Substitutions in an antibody Fv against a Streptomyces winged-helix protein

The target, a winged-helix domain-containing protein from Streptomyces (possibly one domain of it): EPEPEPEPEPEPEVTPGAGGMRLIPDREEGMGVEVLTPDYRRIMEIVAKASGPVMAKDVALALGRENTPAKVEPVRGQLRKLSDRGWLTRTGSGRYLPR

The starting antibody Fv: VH: QVQLVQSGAEVKKPGSSVKVSCKASGGTLDIPGLSWVRQAPGQGLEWMGGIPNILGTKNYAQKFQGRVTITADESTSTAYMELSSLRSEDTAVYYCARKSQRIGANFALSIWGQGTMVTVSS VL: DIQMTQSPSTLSASVGDRVTITCRASQSIDFVLAWYQQKPGKAPKLLIYKASSLQSGVPSRFSGSGSGTEFTLTISSLQPDDFATYYCQQSYDYPWTFGGGTKVEIK

Residues are numbered sequentially along each chain, not by an antibody scheme. Nothing was tested at the bench: all structures and effects on binding were computed.

The site centered on the target's A50–M55 loop, its flanking helices, and a stretch from T89 to R99 containing two strands. At the start, heavy-chain P32, N59 and T57 hydrogen-bonded to target S51 or D58, while heavy-chain F107 and light-chain Y94 and W96 gathered around target P53. Light-chain D30, V32, Y92 and D93 faced the strands.

Mutant 1. Heavy-chain I103L/G104F changed two CDR-H3 residues that had no lasting contact with the target. The pair was predicted to boost binding and became the running best. L103 met target V33 and A48, and F104 lay against target R27, V33, M44, W87 and P98. Heavy-chain K99 and N106 also gained hydrogen bonds to the target backbone. Covering this largely nonpolar patch probably helped, though neither substitution was tried alone.

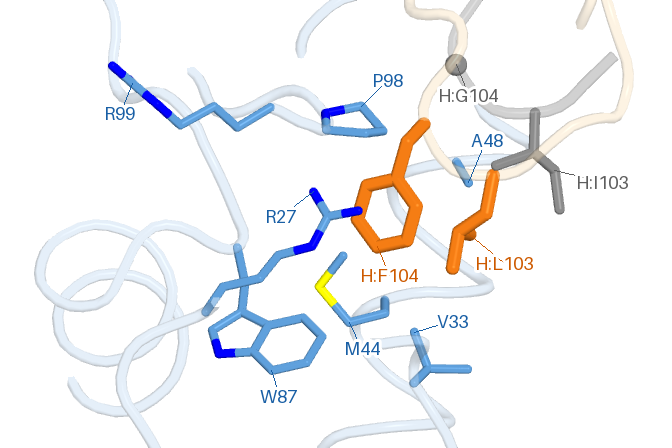
Heavy-chain I103L/G104F with target V33, M44, A48, W87 and P98; close-ups show old side chains in gray, new ones in orange and target residues in blue. Each close-up shows one of several predicted models, with close polar atoms joined by dashes; a bond that most other predictions lack is treated as absent in the text.

Mutant 2. Heavy-chain N106G and light-chain Y92N came together. N106 had hydrogen-bonded to the backbone of target P98, while Y92, in CDR-L3, had rested on target T91 and bonded to the G92 backbone. The mutant ranked worse and was dropped. G106 lost touch with the target, and N92 only grazed P53 and T91. Either loss could have been responsible.

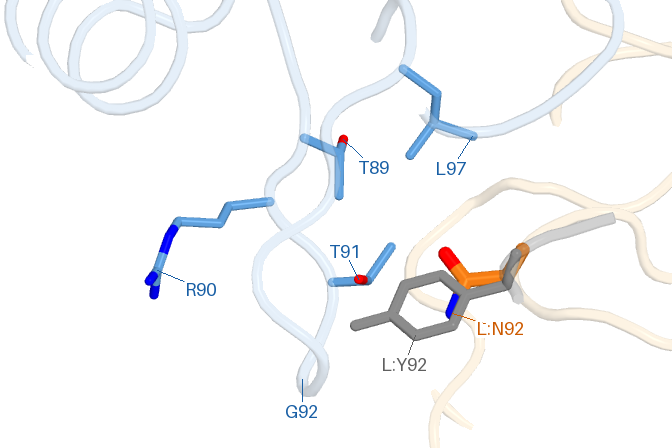
Light-chain Y92N beside target T89, T91, G92 and L97.

Mutant 3. Heavy-chain I54L/N59S was combined with light-chain D30G. I54 had held no contact, N59 had hydrogen-bonded to target S51, and D30 had leaned on target T89. Predicted binding diminished, so the running best stood. L54 just reached target L61, while S59 and G30 engaged nothing. Shortening two contacting side chains plausibly cost more than the leucine offered.

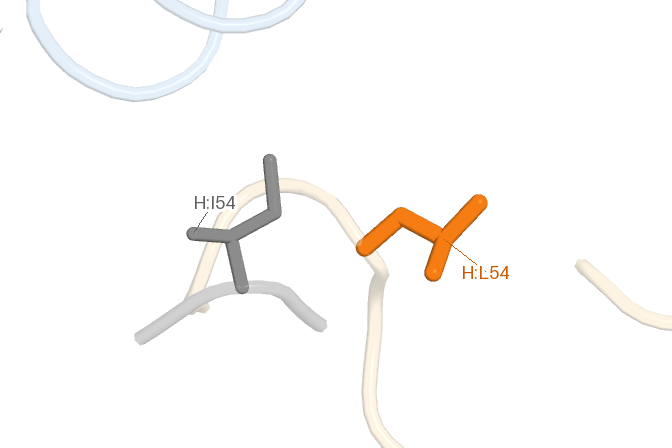
Heavy-chain I54L, with the old binder laid onto the new pose and no target residue near enough to draw.

Mutant 4. Light-chain K50Q replaced a CDR-L2 lysine that had hydrogen-bonded to the backbone of target R99. It ranked worse and was set aside. Q50 merely brushed target L97 and P98. The shorter, neutral glutamine was probably a poorer partner for the target's C-terminal end than lysine with its charged tip.

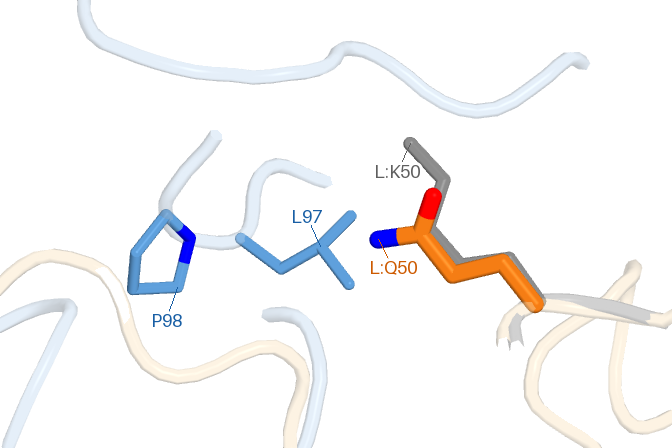
Light-chain K50Q near target L97 and P98, with the old binder laid onto the new pose.

Mutant 5. Heavy-chain F107N removed a CDR-H3 ring that had sat against target S51, G52, P53 and L97. The ranking hardly moved, and F107 stayed. N107 made only glancing contacts, but heavy-chain K99 gained a hydrogen bond to the target A50 backbone. That bond may have compensated, or the ring may have contributed less than its central position suggested.

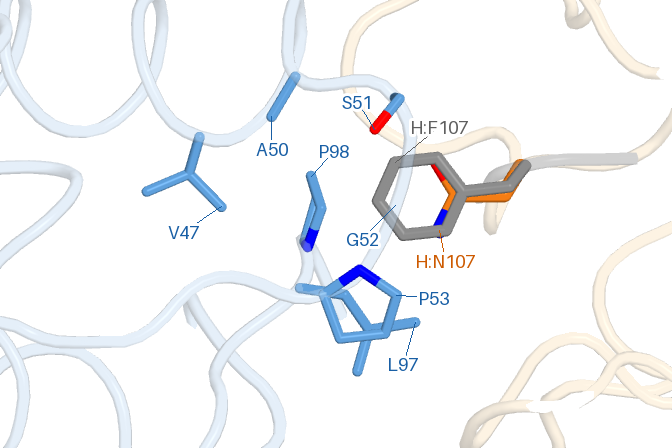
Heavy-chain F107N among target A50, S51, G52, P53 and L97.

Mutant 6. Heavy-chain F104L altered the residue covering target R27, V33, M44, W87 and P98. Predicted binding was about the same, and F104 was retained. The pose shifted, leaving L104 at the fringe of target A48 and K49 and costing heavy-chain L103 its contacts. Light-chain D93 gained hydrogen bonds to target T91 and the S93 backbone, which perhaps offset the lost packing.

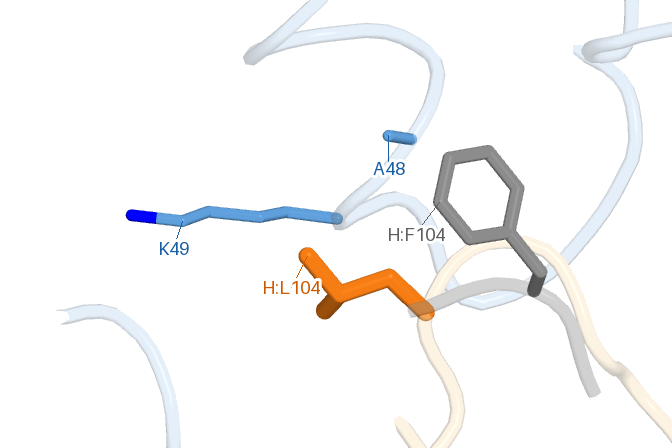
Heavy-chain F104L near target A48 and K49, with the old binder laid onto the new pose.

Mutant 7. Light-chain Y92S changed, on its own, the tyrosine that touched target T91 and the G92 backbone. This substitution was predicted to diminish binding and was not kept. Like the earlier asparagine, serine only skimmed target P53 and T91. A small polar side chain apparently could not reproduce tyrosine's flat surface and reach.

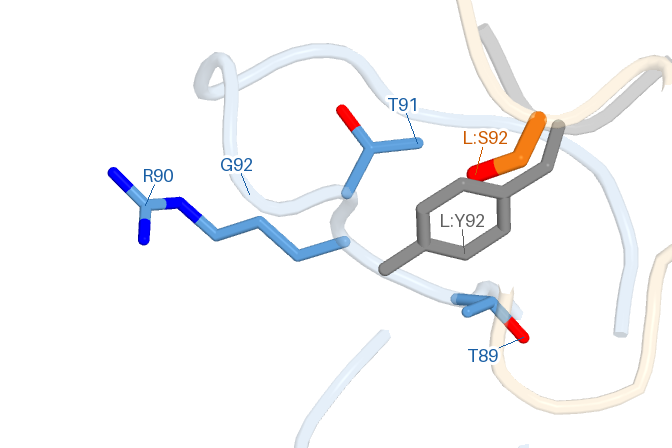
Light-chain Y92S beside target T89, R90, T91 and G92.

Mutant 8. Light-chain Y92H put histidine at the same position against target T91 and G92. It ranked far worse and was discarded. The complex could not be placed reliably, so no contacts explain the size of the drop. A smaller, more polar ring was seemingly no substitute for tyrosine.

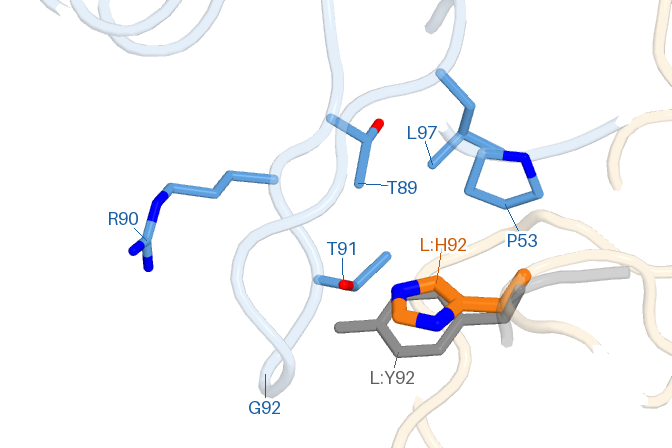
Light-chain Y92H laid onto the earlier design's pose, near target P53, T91, G92 and L97.

Mutant 9. Heavy-chain I31R changed a CDR-H1 residue with no persistent target contact. The mutant ranked better and took over as the running best. R31 made no lasting contact either, but the pose shifted. Heavy-chain F104 gained target A48, heavy-chain A105 reached P98, and light-chain D93 bonded to T91. Meanwhile, heavy-chain L103 lost its packing and K99 its bond to target A48. The benefit seemed indirect, and the contacts did not reveal its cause.

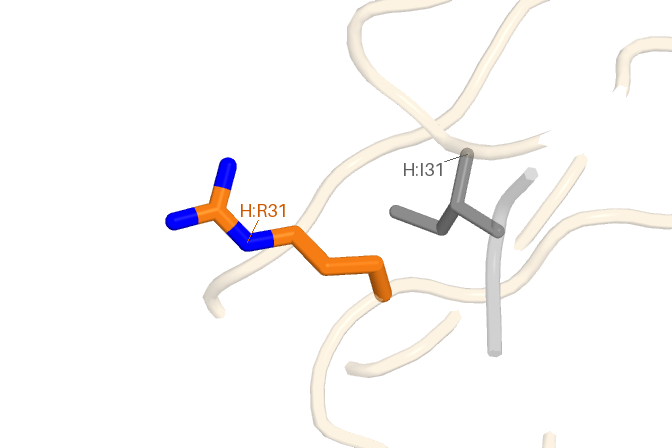
Heavy-chain I31R, with the old binder laid onto the new pose and no target residue within drawing range.

Mutant 10. Heavy-chain P52K replaced a CDR-H2 proline that had nestled against target V54 while its backbone hydrogen-bonded to target S51. Predicted binding diminished sharply, and the proline stayed. No trustworthy pose emerged. Proline is compact and restrains the backbone, so a bulkier, more flexible residue may have disturbed the close fit between the two loops.

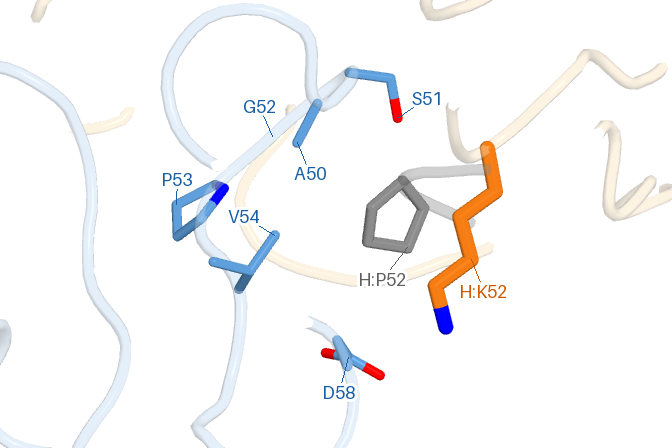
Heavy-chain P52K with target S51, G52, P53, V54 and D58.

Mutant 11. Light-chain D93T changed a CDR-L3 aspartate that had hydrogen-bonded to target T91 and S93 and to the backbone of G92 and S93. The result ranked far worse and was abandoned, with no dependable pose to inspect. A carboxylate can accept several hydrogen bonds from a turn like this one, which threonine's lone hydroxyl probably could not match.

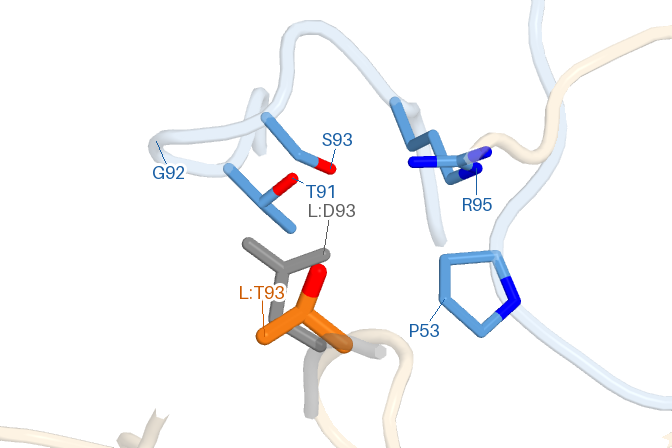
Light-chain D93T laid onto the earlier design's pose, near target T91, G92, S93 and R95.

Mutant 12. Heavy-chain G33H/G56K accompanied light-chain Y94K. The glycines had only grazed target S51 and D58, respectively, whereas Y94 had lain against target P53 and R95. The combination ranked worse and went no further. In a shifted pose, H33 bonded to the target A48 and A50 backbone and touched K49, K94 bonded to the S51 backbone, and K56 found no partner. The new bonds may not have repaid the lost tyrosine packing, although no single substitution could be blamed.

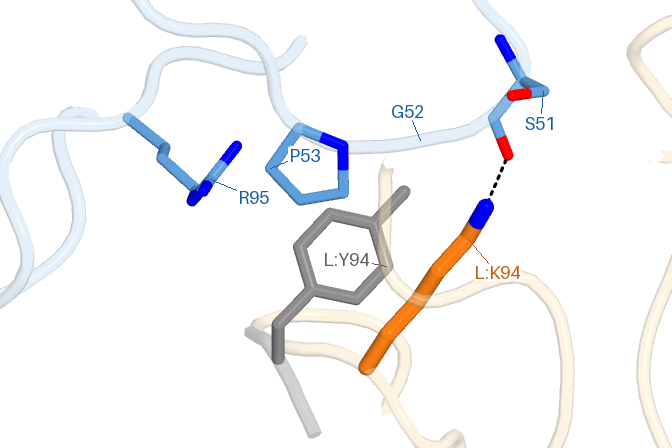
Light-chain Y94K among target S51, G52, P53 and R95.

Mutant 13. Heavy-chain L55R/S110A was paired with light-chain V32Y. L55 had lightly touched target D58 and L61, S110 had made no contact, and V32, in CDR-L1, had rested on target L97. The three were predicted to boost binding and were carried forward. Y32 spanned target T89 and L97 and hydrogen-bonded to T89 and the P98 backbone, while R55 only brushed L61 and A110 stayed clear. Heavy-chain K99 gained bonds to the target A48 and A50 backbone, though heavy-chain R31 now approached the like-charged target K49. The tyrosine, offering both a ring and a hydroxyl, was the likeliest contributor but was never isolated.

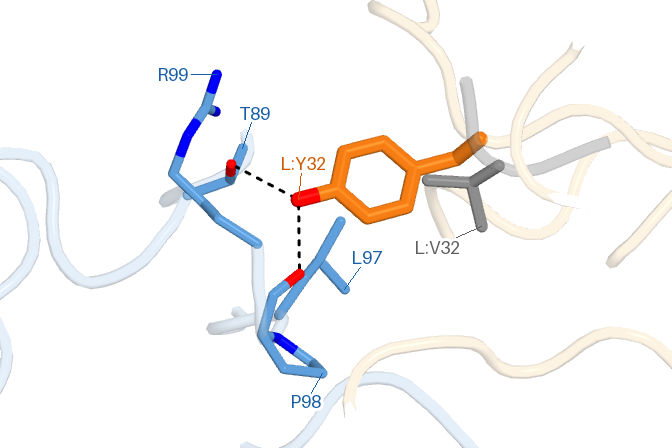
Light-chain V32Y with target T89, L97, P98 and R99.

Mutant 14. Heavy-chain L109F and light-chain S91R altered a residue without target contacts and one at the edge of target P53 and L97, respectively. The mutant ranked about level with the running best and was not adopted. F109 remained out of contact, and R91 scarcely reached target L97. Elsewhere, heavy-chain N53 gained bonds to the target backbone as heavy-chain K99 lost one, so the exchanges may have cancelled.

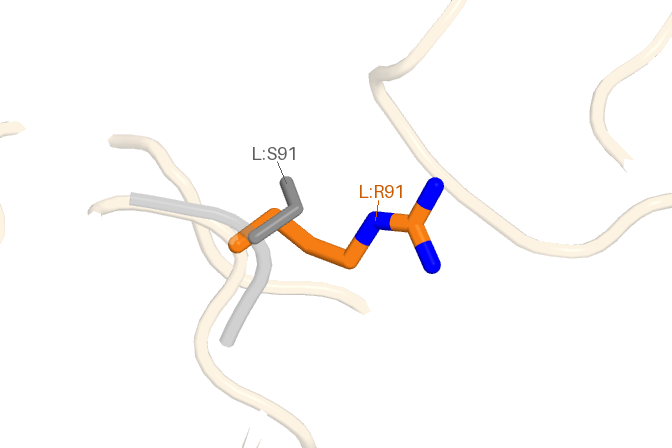
Light-chain S91R, with no target residue close enough to be shown.

Mutant 15. Heavy-chain P52I/N106I came with light-chain Y92F. P52 had bonded backbone to backbone with target S51 and touched G52 and V54, N106 had grazed target P98, and Y92 had covered target T91 and L97. This mutant ranked far worse and was rejected. F92 preserved the tyrosine's packing, and I106 made no contact. I52 lost the S51 bond, and nearby heavy-chain T57 lost its bonds to target D58. Together with P52K, this suggested disruption of CDR-H2, though the other substitutions may have contributed.

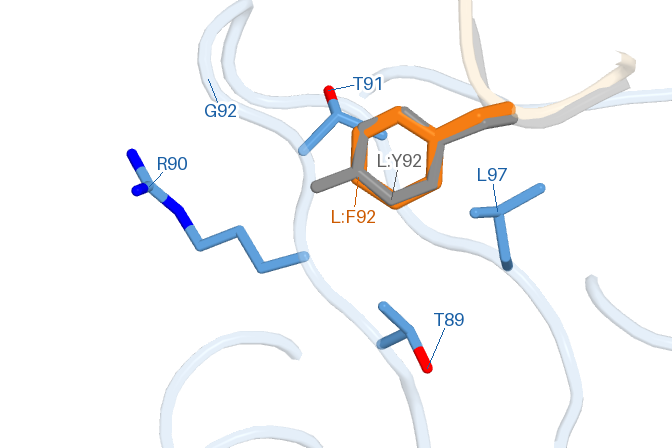
Light-chain Y92F beside target T89, T91, G92 and L97.

The best design overall was mutant 13, carrying heavy-chain I31R/L55R/I103L/G104F/S110A and light-chain V32Y. It ranked far better than the start, with moderate confidence in its predicted interface.

Its sequence: VH: QVQLVQSGAEVKKPGSSVKVSCKASGGTLDRPGLSWVRQAPGQGLEWMGGIPNIRGTKNYAQKFQGRVTITADESTSTAYMELSSLRSEDTAVYYCARKSQRLFANFALAIWGQGTMVTVSS VL: DIQMTQSPSTLSASVGDRVTITCRASQSIDFYLAWYQQKPGKAPKLLIYKASSLQSGVPSRFSGSGSGTEFTLTISSLQPDDFATYYCQQSYDYPWTFGGGTKVEIK

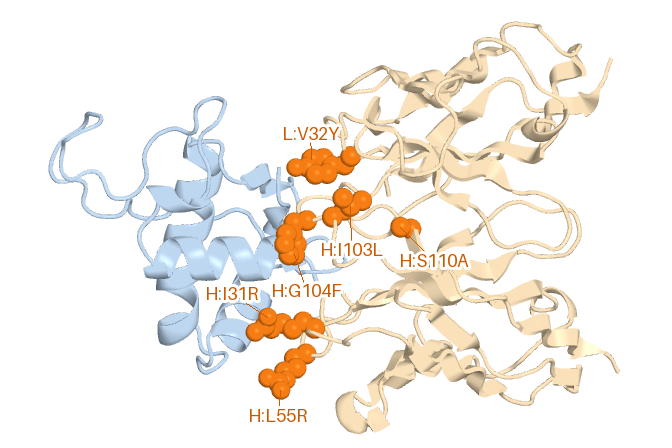
The whole final complex, with the target pale blue, the binder pale orange and side chains that differ from the start as orange spheres.

The predictions favored a close fit to the target's A50–V54 loop, with proline at heavy-chain 52 beside S51 and heavy-chain T57 bonded to target D58. Light-chain Y94 and W96 enclosed target P53, though neither was changed alone. Along the target strands, the predictions favored aspartate at light-chain 93 for T91, S93 and R95, and tyrosine at light-chain 92 over T91 and L97. Tyrosine at light-chain 32, facing T89 and L97, was favored as part of a combination. Lysine outranked glutamine at light-chain 50, and arginine outranked isoleucine at heavy-chain 31 for unclear reasons.

CDR-H3 appeared more tolerant: nonpolar residues at heavy-chain 103 and 104 helped as a pair, yet leucine at 104 or asparagine at 107 made little predicted difference. The changes to avoid, on these predictions, were replacing heavy-chain P52, removing the carboxylate of light-chain D93, and putting a smaller polar side chain in place of light-chain Y92.